Q: The target is an ATPase from Arthrobacter: MSGTIDPHVALDRSGPGQPVLLIRQEFSHSPDRLWRALTDDDELSAWFPCRVKLDLRTGGTIHFLFPGEEPDAGQVLEVLPEKVLAFSWDQEVLRWTVEPAEPGRSTLALANSLQDPAWAARVAAGWHQCIEQLGALLDGQPAGQEPSRPIDELVEKYGRLL

The starting binder is: MERKVVKRSVSYSKIKEMSLEELKEALRRKVERIREEHPDADEAVLGVRAPPFVSGGERVVKPKDREVDYERLAEVFFRIVRRRR

Here is the predicted structure of the unmutated complex.
């Protein structure tokens, strides 16, 4: 059981570049299981905001697929097996880290550089809902579960926190 | 008989790089493609996508209607993308 989804979210403005949205969530699943959910096309597509085709290697391409639309494309910037996947999407970078915890547990960390910090709360709310879907996937629940928190509620929550 | 709904979206980052006229044309082409590919579609839901948002600021158009106000639609999407707080 993955437990309650309540990610830790912060906005780091301290660096010289784009502000970075930081999101962390612990799961009751091993690092290897979490890595597969992050890196297998079908699994990633089950919880990511859209379907994807991922060439899992540094210098590879990731395609973001929307029905009836031309795909968006990004570049895979970093692959450290079982630990790090980073790729670009538009003018942002998503850096995913899988961190071991107690046996049978792991943490997913996301660093999302933001081209527009005015959207930080919306981005956090969206990832929160995606992380709910990831938890459901890891627990073997059917795809397409309704989010437990409405998006507008989450946007307001993260607007107060960030 | 159920109504046929087609969903499409325009990238947030692409909208930021467009003029109003370019966005109007892009939206017109999306509706024309829906007419061609889904002639039985009763409604099209058009939205703005940005990671991880897939469908923000959705607007409903009727592809079977000959007159779609692309200027008003484009202005709405510009407002969504260019409003910052």
């Amino acid at each position: 059981m993955s437990g309650t989804i309540d990610p830790h979210v912060a906005l780091d403005r301290s660096g010289p570049g784009q502000p970075v949205l930081l999101i962390r969530q612990e799961f009751s699943h091993s690092p290897d299981r979490l890595w597969r959910a992050l890196t297998d096309d079908d699994e990633l597509s089950a919880w990511f905001p859209c379907r994807v085709k991922l060439d899992l290697r540094t210098g590879g391409t990731i395609h973001f697929l929307f029905p009836g639309e031309e795909p968006d494309a990004g570049q895979v910037l970093e692959v450290l097996p079982e630990k790090v996947l980073a790729f670009s999407w538009d003018q942002e970078v998503l850096r995913w880290t899988v961190e071991p915890a107690e046996p049978g547990r792991s943490t997913l960390a996301l660093a999302n550089s933001l081209q527009d910090p005015a959207w930080a709360a919306r981005v956090a709310a969206g990832w929160h809902q995606c992380i709910e879907q990831l938890g459901a996937l890891l627990d073997g629940q059917p795809a397409g579960q309704e989010p437990s928190r409405p998006i507008d509620e989450l946007v307001e929550k993260y607007g107060r926190l960030l | 008989m159920e109504r046929k709904v087609v969903k499409r979206s325009v990238s947030y980052s692409k909208i930021k790089e467009m003029s109003l006229e370019e966005l109007k044309e892009a939206l017109r082409r999306k509706v024309e493609r829906i007419r061609e590919e889904h002639p039985d579609a009763d409604e099209a839901v058009l939205g703005v996508r940005a990671p991880p948002f897939v469908s923000g600021g959705e607007r409903v158009v009727k592809p079977k209607d000959r007159e779609v106000d692309y200027e008003r639609l484009a202005e709405v999407f510009f407002r969504i993308v260019r409003r910052r707080r």

A: All structures and binding outcomes here are computed predictions, not measurements.

Q: Does R8D, in the binder's first strand, strengthen its hold on the target?

A: No, predicted binding stays roughly where it was. R8 lies against the target's loop residues G68 and E69, and aspartate puts a negative charge beside E69. However, the binder's K14 and R49 form new salt bridges to E69, with R49 giving up its bridge to target D72. That rearrangement may offset the repulsion. The starting design remains the parent sequence.

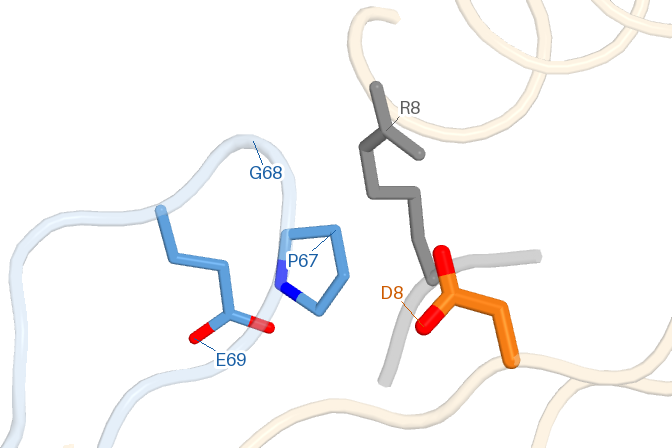
R8D beside target P67, G68 and E69, with the old side chain gray, the new one orange and target residues blue. In every panel, a dashed line is a polar contact in that particular model; the text goes by what most predictions agree on, which may be fewer bonds.

Q: Does R8K undermine what the parent sequence already does well?

A: Yes, it is predicted to undermine binding. Lysine keeps the positive charge, yet the binder can no longer be placed reliably on the target. Since aspartate is tolerated here, charge alone cannot explain the loss. R8 stays.

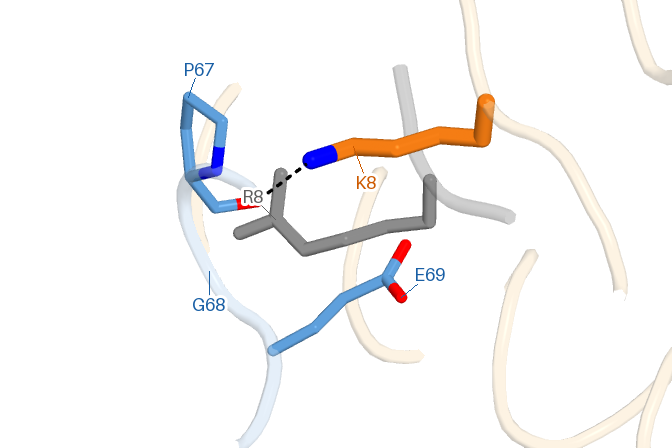
R8K with target P67, G68 and E69.

Q: What is the net effect of R49E, in the binder's second strand?

A: A large net loss in predicted binding. The binder's R49 rests against target F66 and forms a salt bridge with target D72. Glutamate would bring a negative charge to an acidic patch, a plausible cause, though the modelled complex is too uncertain to show it. The change is dropped.

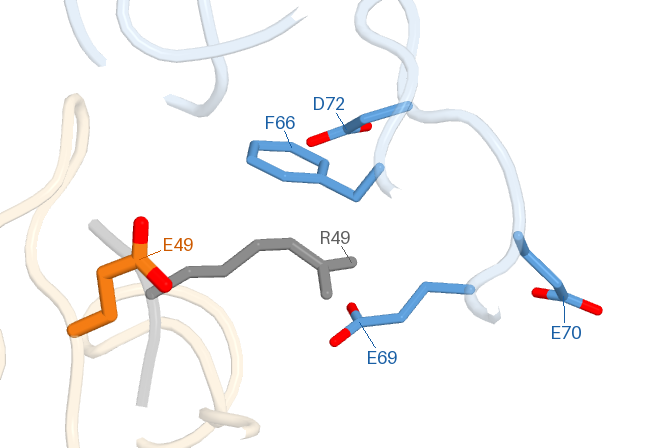
R49E with target F66, E69, E70 and D72.

Q: What is the expected effect of Y12K, in the binder's first helix?

A: It is expected to have little effect. Y12 touches target Q115 and W119 and hydrogen-bonds to D116 and W119. Lysine still lies along W119 and makes a salt bridge with D116, so a charge pair seems to make up for the lost ring. With no clear gain, Y12 stays.

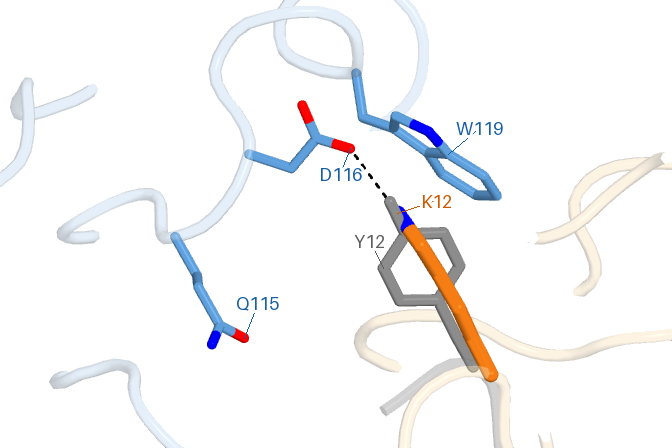
Y12K with target Q115, D116 and W119.

Q: Is R49V better, worse or the same as the parent sequence?

A: Much worse in the prediction, with no dependable binding arrangement. Valine is uncharged, so repulsion cannot account for both losses at this position. More likely the site favors arginine's long side chain, which can lie against target F66 and carry a positive charge to the nearby acids. R49 stays.

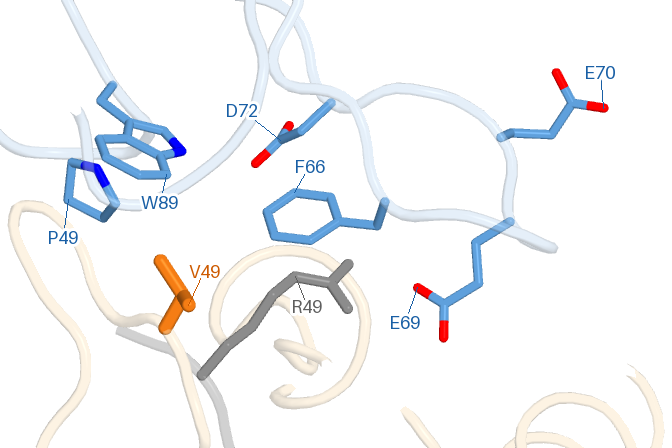
Binder change R49V with target P49, F66, E69, E70, D72 and W89.

Q: Does R8Y strengthen the binder's hold?

A: No, predicted binding gets weaker, and the binder's placement becomes uncertain. A ring replaces the flexible arginine beside target G68 and E69, but the contacts offer no explanation for why aspartate is tolerated while tyrosine and lysine are not. The parent sequence is unchanged.

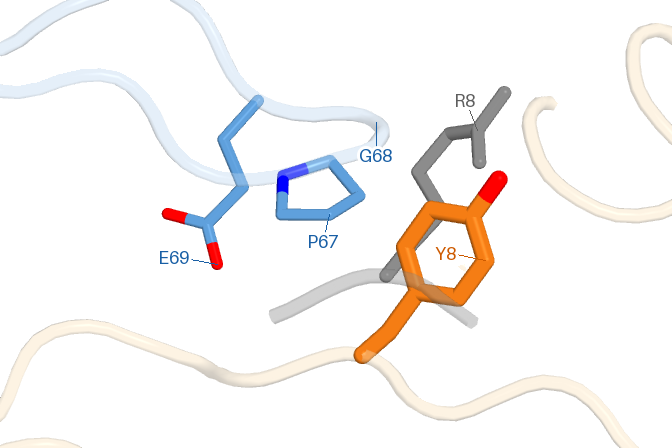
R8Y with target P67, G68 and E69.

Q: Does F53Y, in the loop after the binder's second strand, undermine the parent sequence?

A: No, it builds on it, improving predicted binding. F53 contacts target R122 and I151. Tyrosine keeps both and also reaches W119 and V155, so the slightly longer side chain seems to fit this helical surface more fully. Elsewhere, the binder's S11 and Y12 gain hydrogen bonds to target D90 and E92, respectively, while those from binder S9 to E69 and Y12 to D116 disappear. F53Y joins the parent sequence.

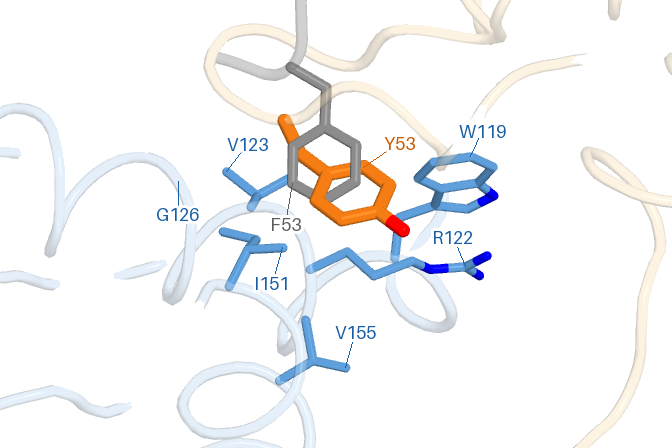
F53Y with target W119, R122, V123, G126, I151 and V155.

Q: What is the net effect of P52G, next door in that loop?

A: A net gain in predicted binding. The binder's proline sits against target P49, V123, G126, W127 and C130. Glycine gives up that packing but makes a backbone-to-backbone hydrogen bond with W127. Unlike proline, it has a backbone NH and turns freely, which may let the loop settle against the helix. The backbone of binder I80 also gains a hydrogen bond to target R122. P52G is carried forward.

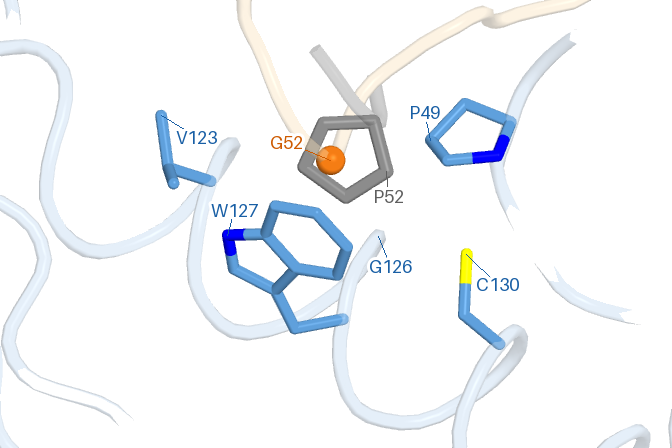
P52G with target P49, V123, G126, W127 and C130.

Q: What is the expected effect of R83L, near the binder's C-terminus?

A: It is expected to diminish binding. R83 lies close to target R122, another positive charge, so removing it might look helpful. But leucine finds no lasting contact, and two backbone hydrogen bonds vanish: binder I80 to target R122, and binder V81 to target W119. Arginine may help position this stretch of chain. R83 stays.

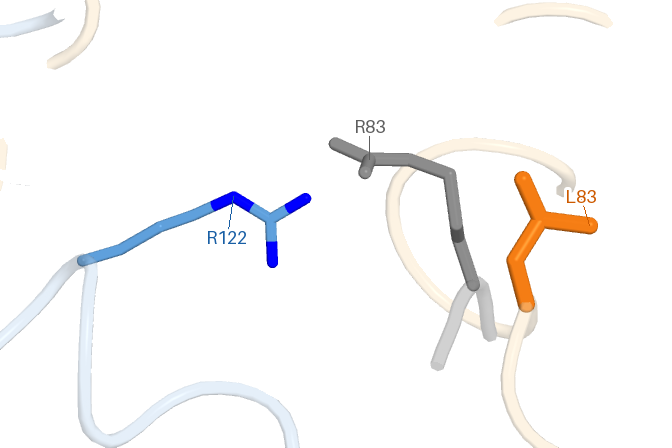
R83L with target R122.

Q: Is V81L, in the binder's third helix, better, worse or the same?

A: About the same, by prediction. V81 hydrogen-bonds to target W119 through its backbone, which leucine does equally well. Elsewhere, binder S9 regains its bond to target E69 while binder K14 loses its salt bridge to target D90. The change is not kept.

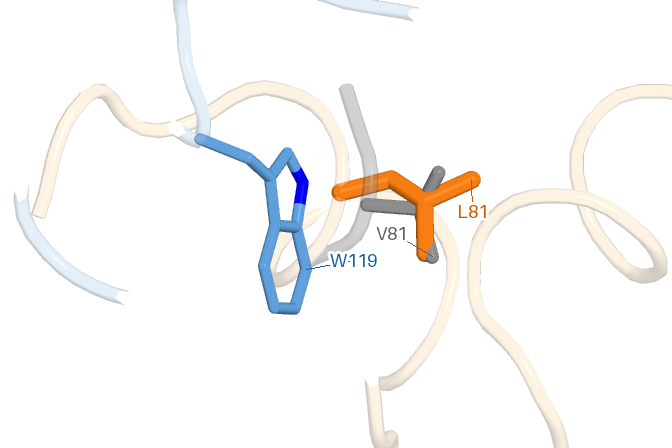
V81L with target W119.

Q: Does A50L, at the start of the binder's loop after strand two, strengthen its hold?

A: No, predicted binding hardly moves. Alanine touches target W119, and leucine extends that contact to V123. Meanwhile, binder S11 and Y12 lose their hydrogen bonds to target D90 and E92, and Y12 bonds to D116 instead. The extra hydrophobic contact appears to be part of an even trade, so A50 stays.

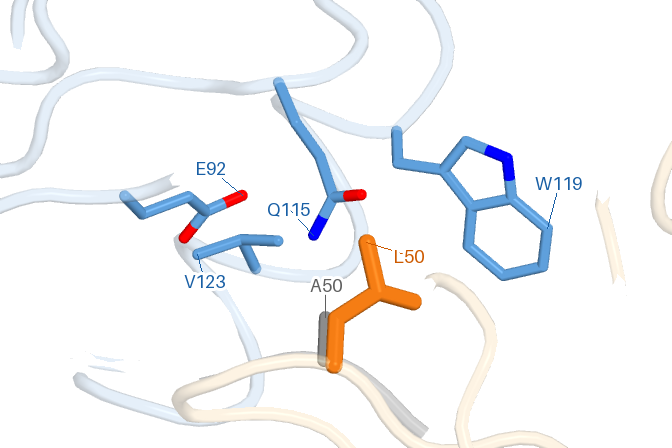
A50L with target E92, Q115, W119 and V123.

Q: Does Y53L undermine the parent sequence?

A: Yes, predicted binding suffers. Leucine touches the same target residues as tyrosine, W119, R122 and I151, but binder I80 loses its bond to R122, and binder Y12 its bond to the backbone of target D116. A flat ring may support the surrounding interface better than a branched chain does. Y53 stays.

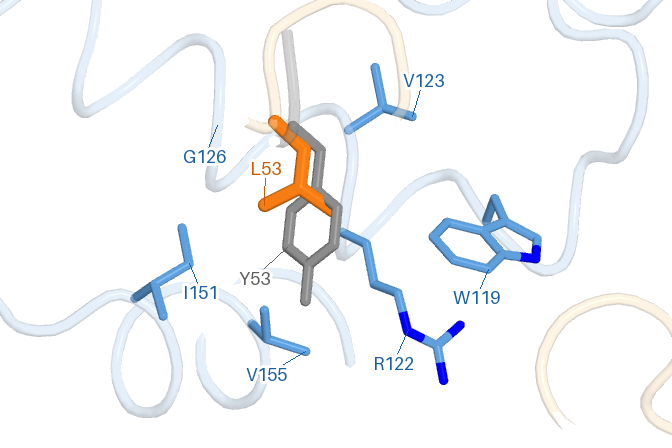
Y53L with target W119, R122, V123, G126, I151 and V155.

Q: What is the net effect of Y53M?

A: A net loss in predicted binding. Methionine holds none of tyrosine's contacts steadily. The bonds lost with leucine go again, as does one from binder Y12 to the backbone of target Q115. Together, the variants suggest that hydrophobicity is not enough here and that an aromatic ring matters. Tyrosine is retained.

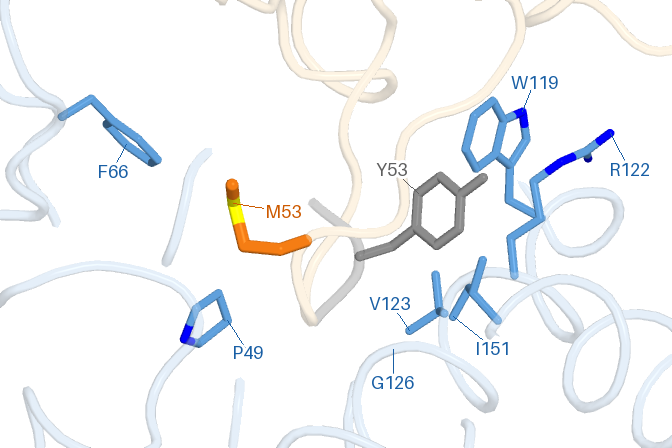
Y53M with target P49, F66, W119, R122, V123, G126 and I151.

Q: What is the expected effect of V81T?

A: It is expected to leave binding about the same. Threonine resembles valine in shape but is polar, and it does not maintain the backbone bond to target W119. Binder Y12 also swaps target E92 for D116 as its partner. The W119 bond therefore looks dispensable in this parent sequence, which keeps V81.

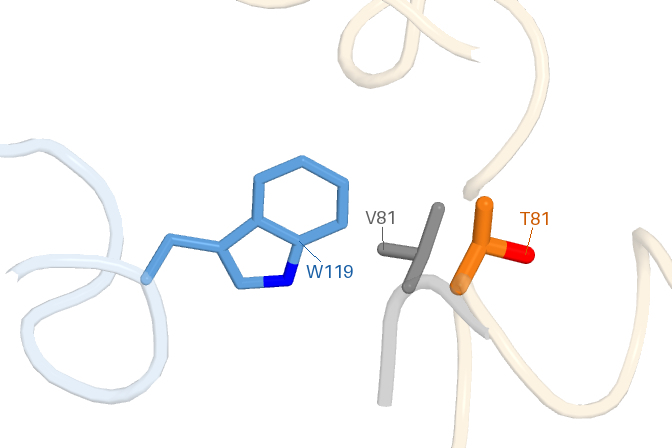
V81T with target W119.

Q: Is P51Y, in the same loop as G52 and Y53, better, worse or the same?

A: Better, according to the prediction. The binder's proline touches target W89 and L94. Tyrosine keeps those, reaches V123 and W127, and hydrogen-bonds to E92. That suggests a hydrophobic pocket that proline only partly fills, with an acid placed to accept a hydroxyl. Binder Y53 also regains contact with target V155, although Y12 loses its bonds to the target backbone at Q115 and D116. P51Y enters the parent sequence.

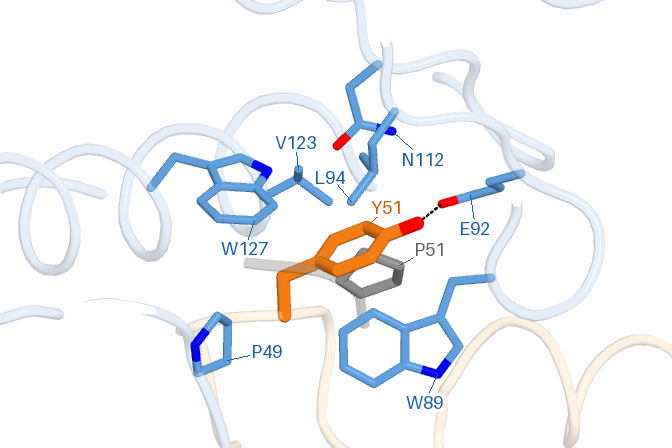
P51Y with target P49, W89, E92, L94, N112, V123 and W127.

Q: With Y51 in place, does A50L strengthen the binder's hold?

A: No, predicted binding gets far weaker. Leucine now touches only target W119, as alanine does, and misses V123, which Y51 contacts in the parent sequence. Binder S11 and Y12 lose their bonds to target D90 and E92, but they also do so in the earlier, neutral A50L design, so that does not explain the drop. Perhaps the loop cannot accommodate two large neighbors. A50 stays.

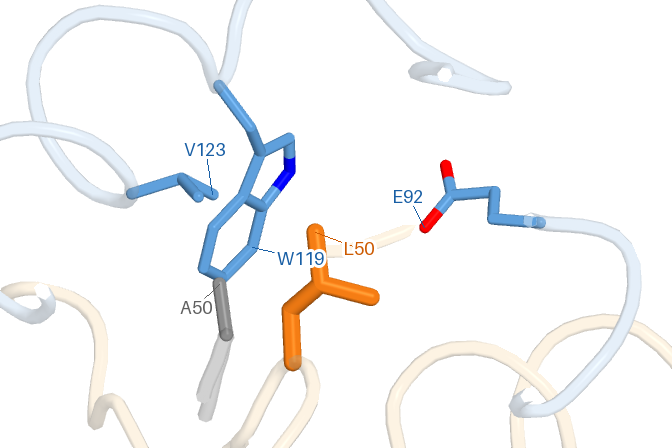
A50L with target E92, W119 and V123.

Q: Does V81L undermine this parent sequence?

A: Yes, severely in the prediction, which yields no trustworthy placement of the binder. V81 now lies against target W119 as well as bonding to it through the backbone. Leucine is tolerated before P51Y, so the new loop may leave less room around W119, though the uncertain structure cannot confirm that. V81 stays.

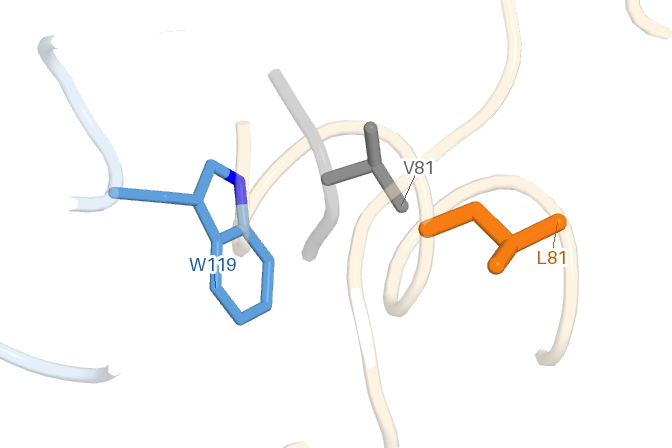
V81L, with the variant overlaid on the parent sequence's pose, beside target W119.

Q: What is the net effect of E58D, in the binder's third strand?

A: Essentially no net effect is predicted. Neither residue makes a lasting contact with the target, and shortening the side chain preserves its charge. The change is not kept.

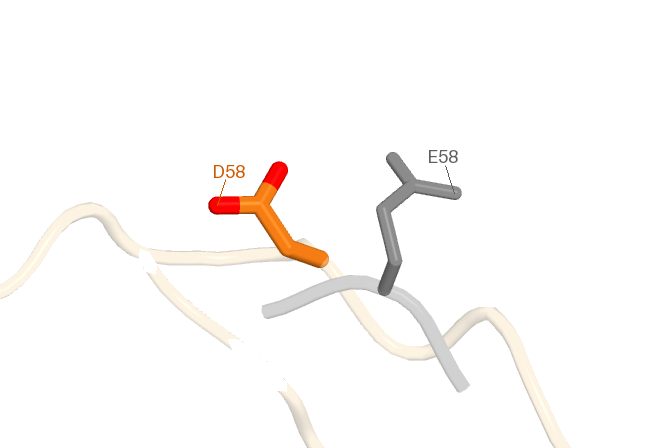
E58D, with no target residue close enough to be drawn.

Q: Which design is best overall?

A: The one carrying P51Y/P52G/F53Y. Its predicted binding is far better than the starting design's, and its interface is modelled with confidence.

Its sequence is: MERKVVKRSVSYSKIKEMSLEELKEALRRKVERIREEHPDADEAVLGVRAYGYVSGGERVVKPKDREVDYERLAEVFFRIVRRRR

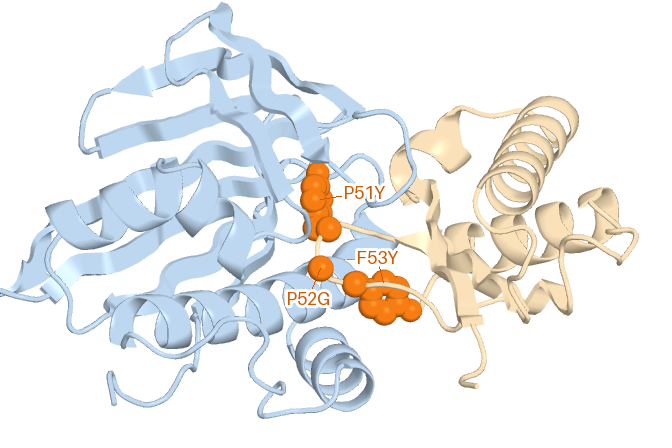
The final complex, with the target pale blue, the binder pale orange and side chains that differ from the start as orange spheres.

Q: What does this target want from a binder?

A: The predictions favor a loop that fits closely against its hydrophobic surface. At binder position 51, they favor tyrosine, which reaches target W89, L94, V123 and W127 and bonds to E92. At 52 they prefer glycine to proline, and at 53 a ring, best of all tyrosine, against target W119, R122, I151 and V155. Target W119 also meets binder Y12, V48, A50, I80 and V81.

Around that core, the target's acids pair with positive and polar groups. Binder R8 and K30 meet E69, K14 meets D72 and D90, and K16 meets D116, while S11 and S13 bond to D90 and Y12 to E92. Most of these positions are not varied, so their individual worth is uncertain. The predictions also favor keeping arginine at binder position 49, against target F66, and at 83, despite the like charge of target R122.

They argue against glutamate or valine at binder position 49, lysine or tyrosine at 8, leucine or methionine at 53, and leucine at 83. Once Y51 is present, they also disfavor leucine at 50 or 81, so a change that looks harmless in one parent sequence needs checking again in the next.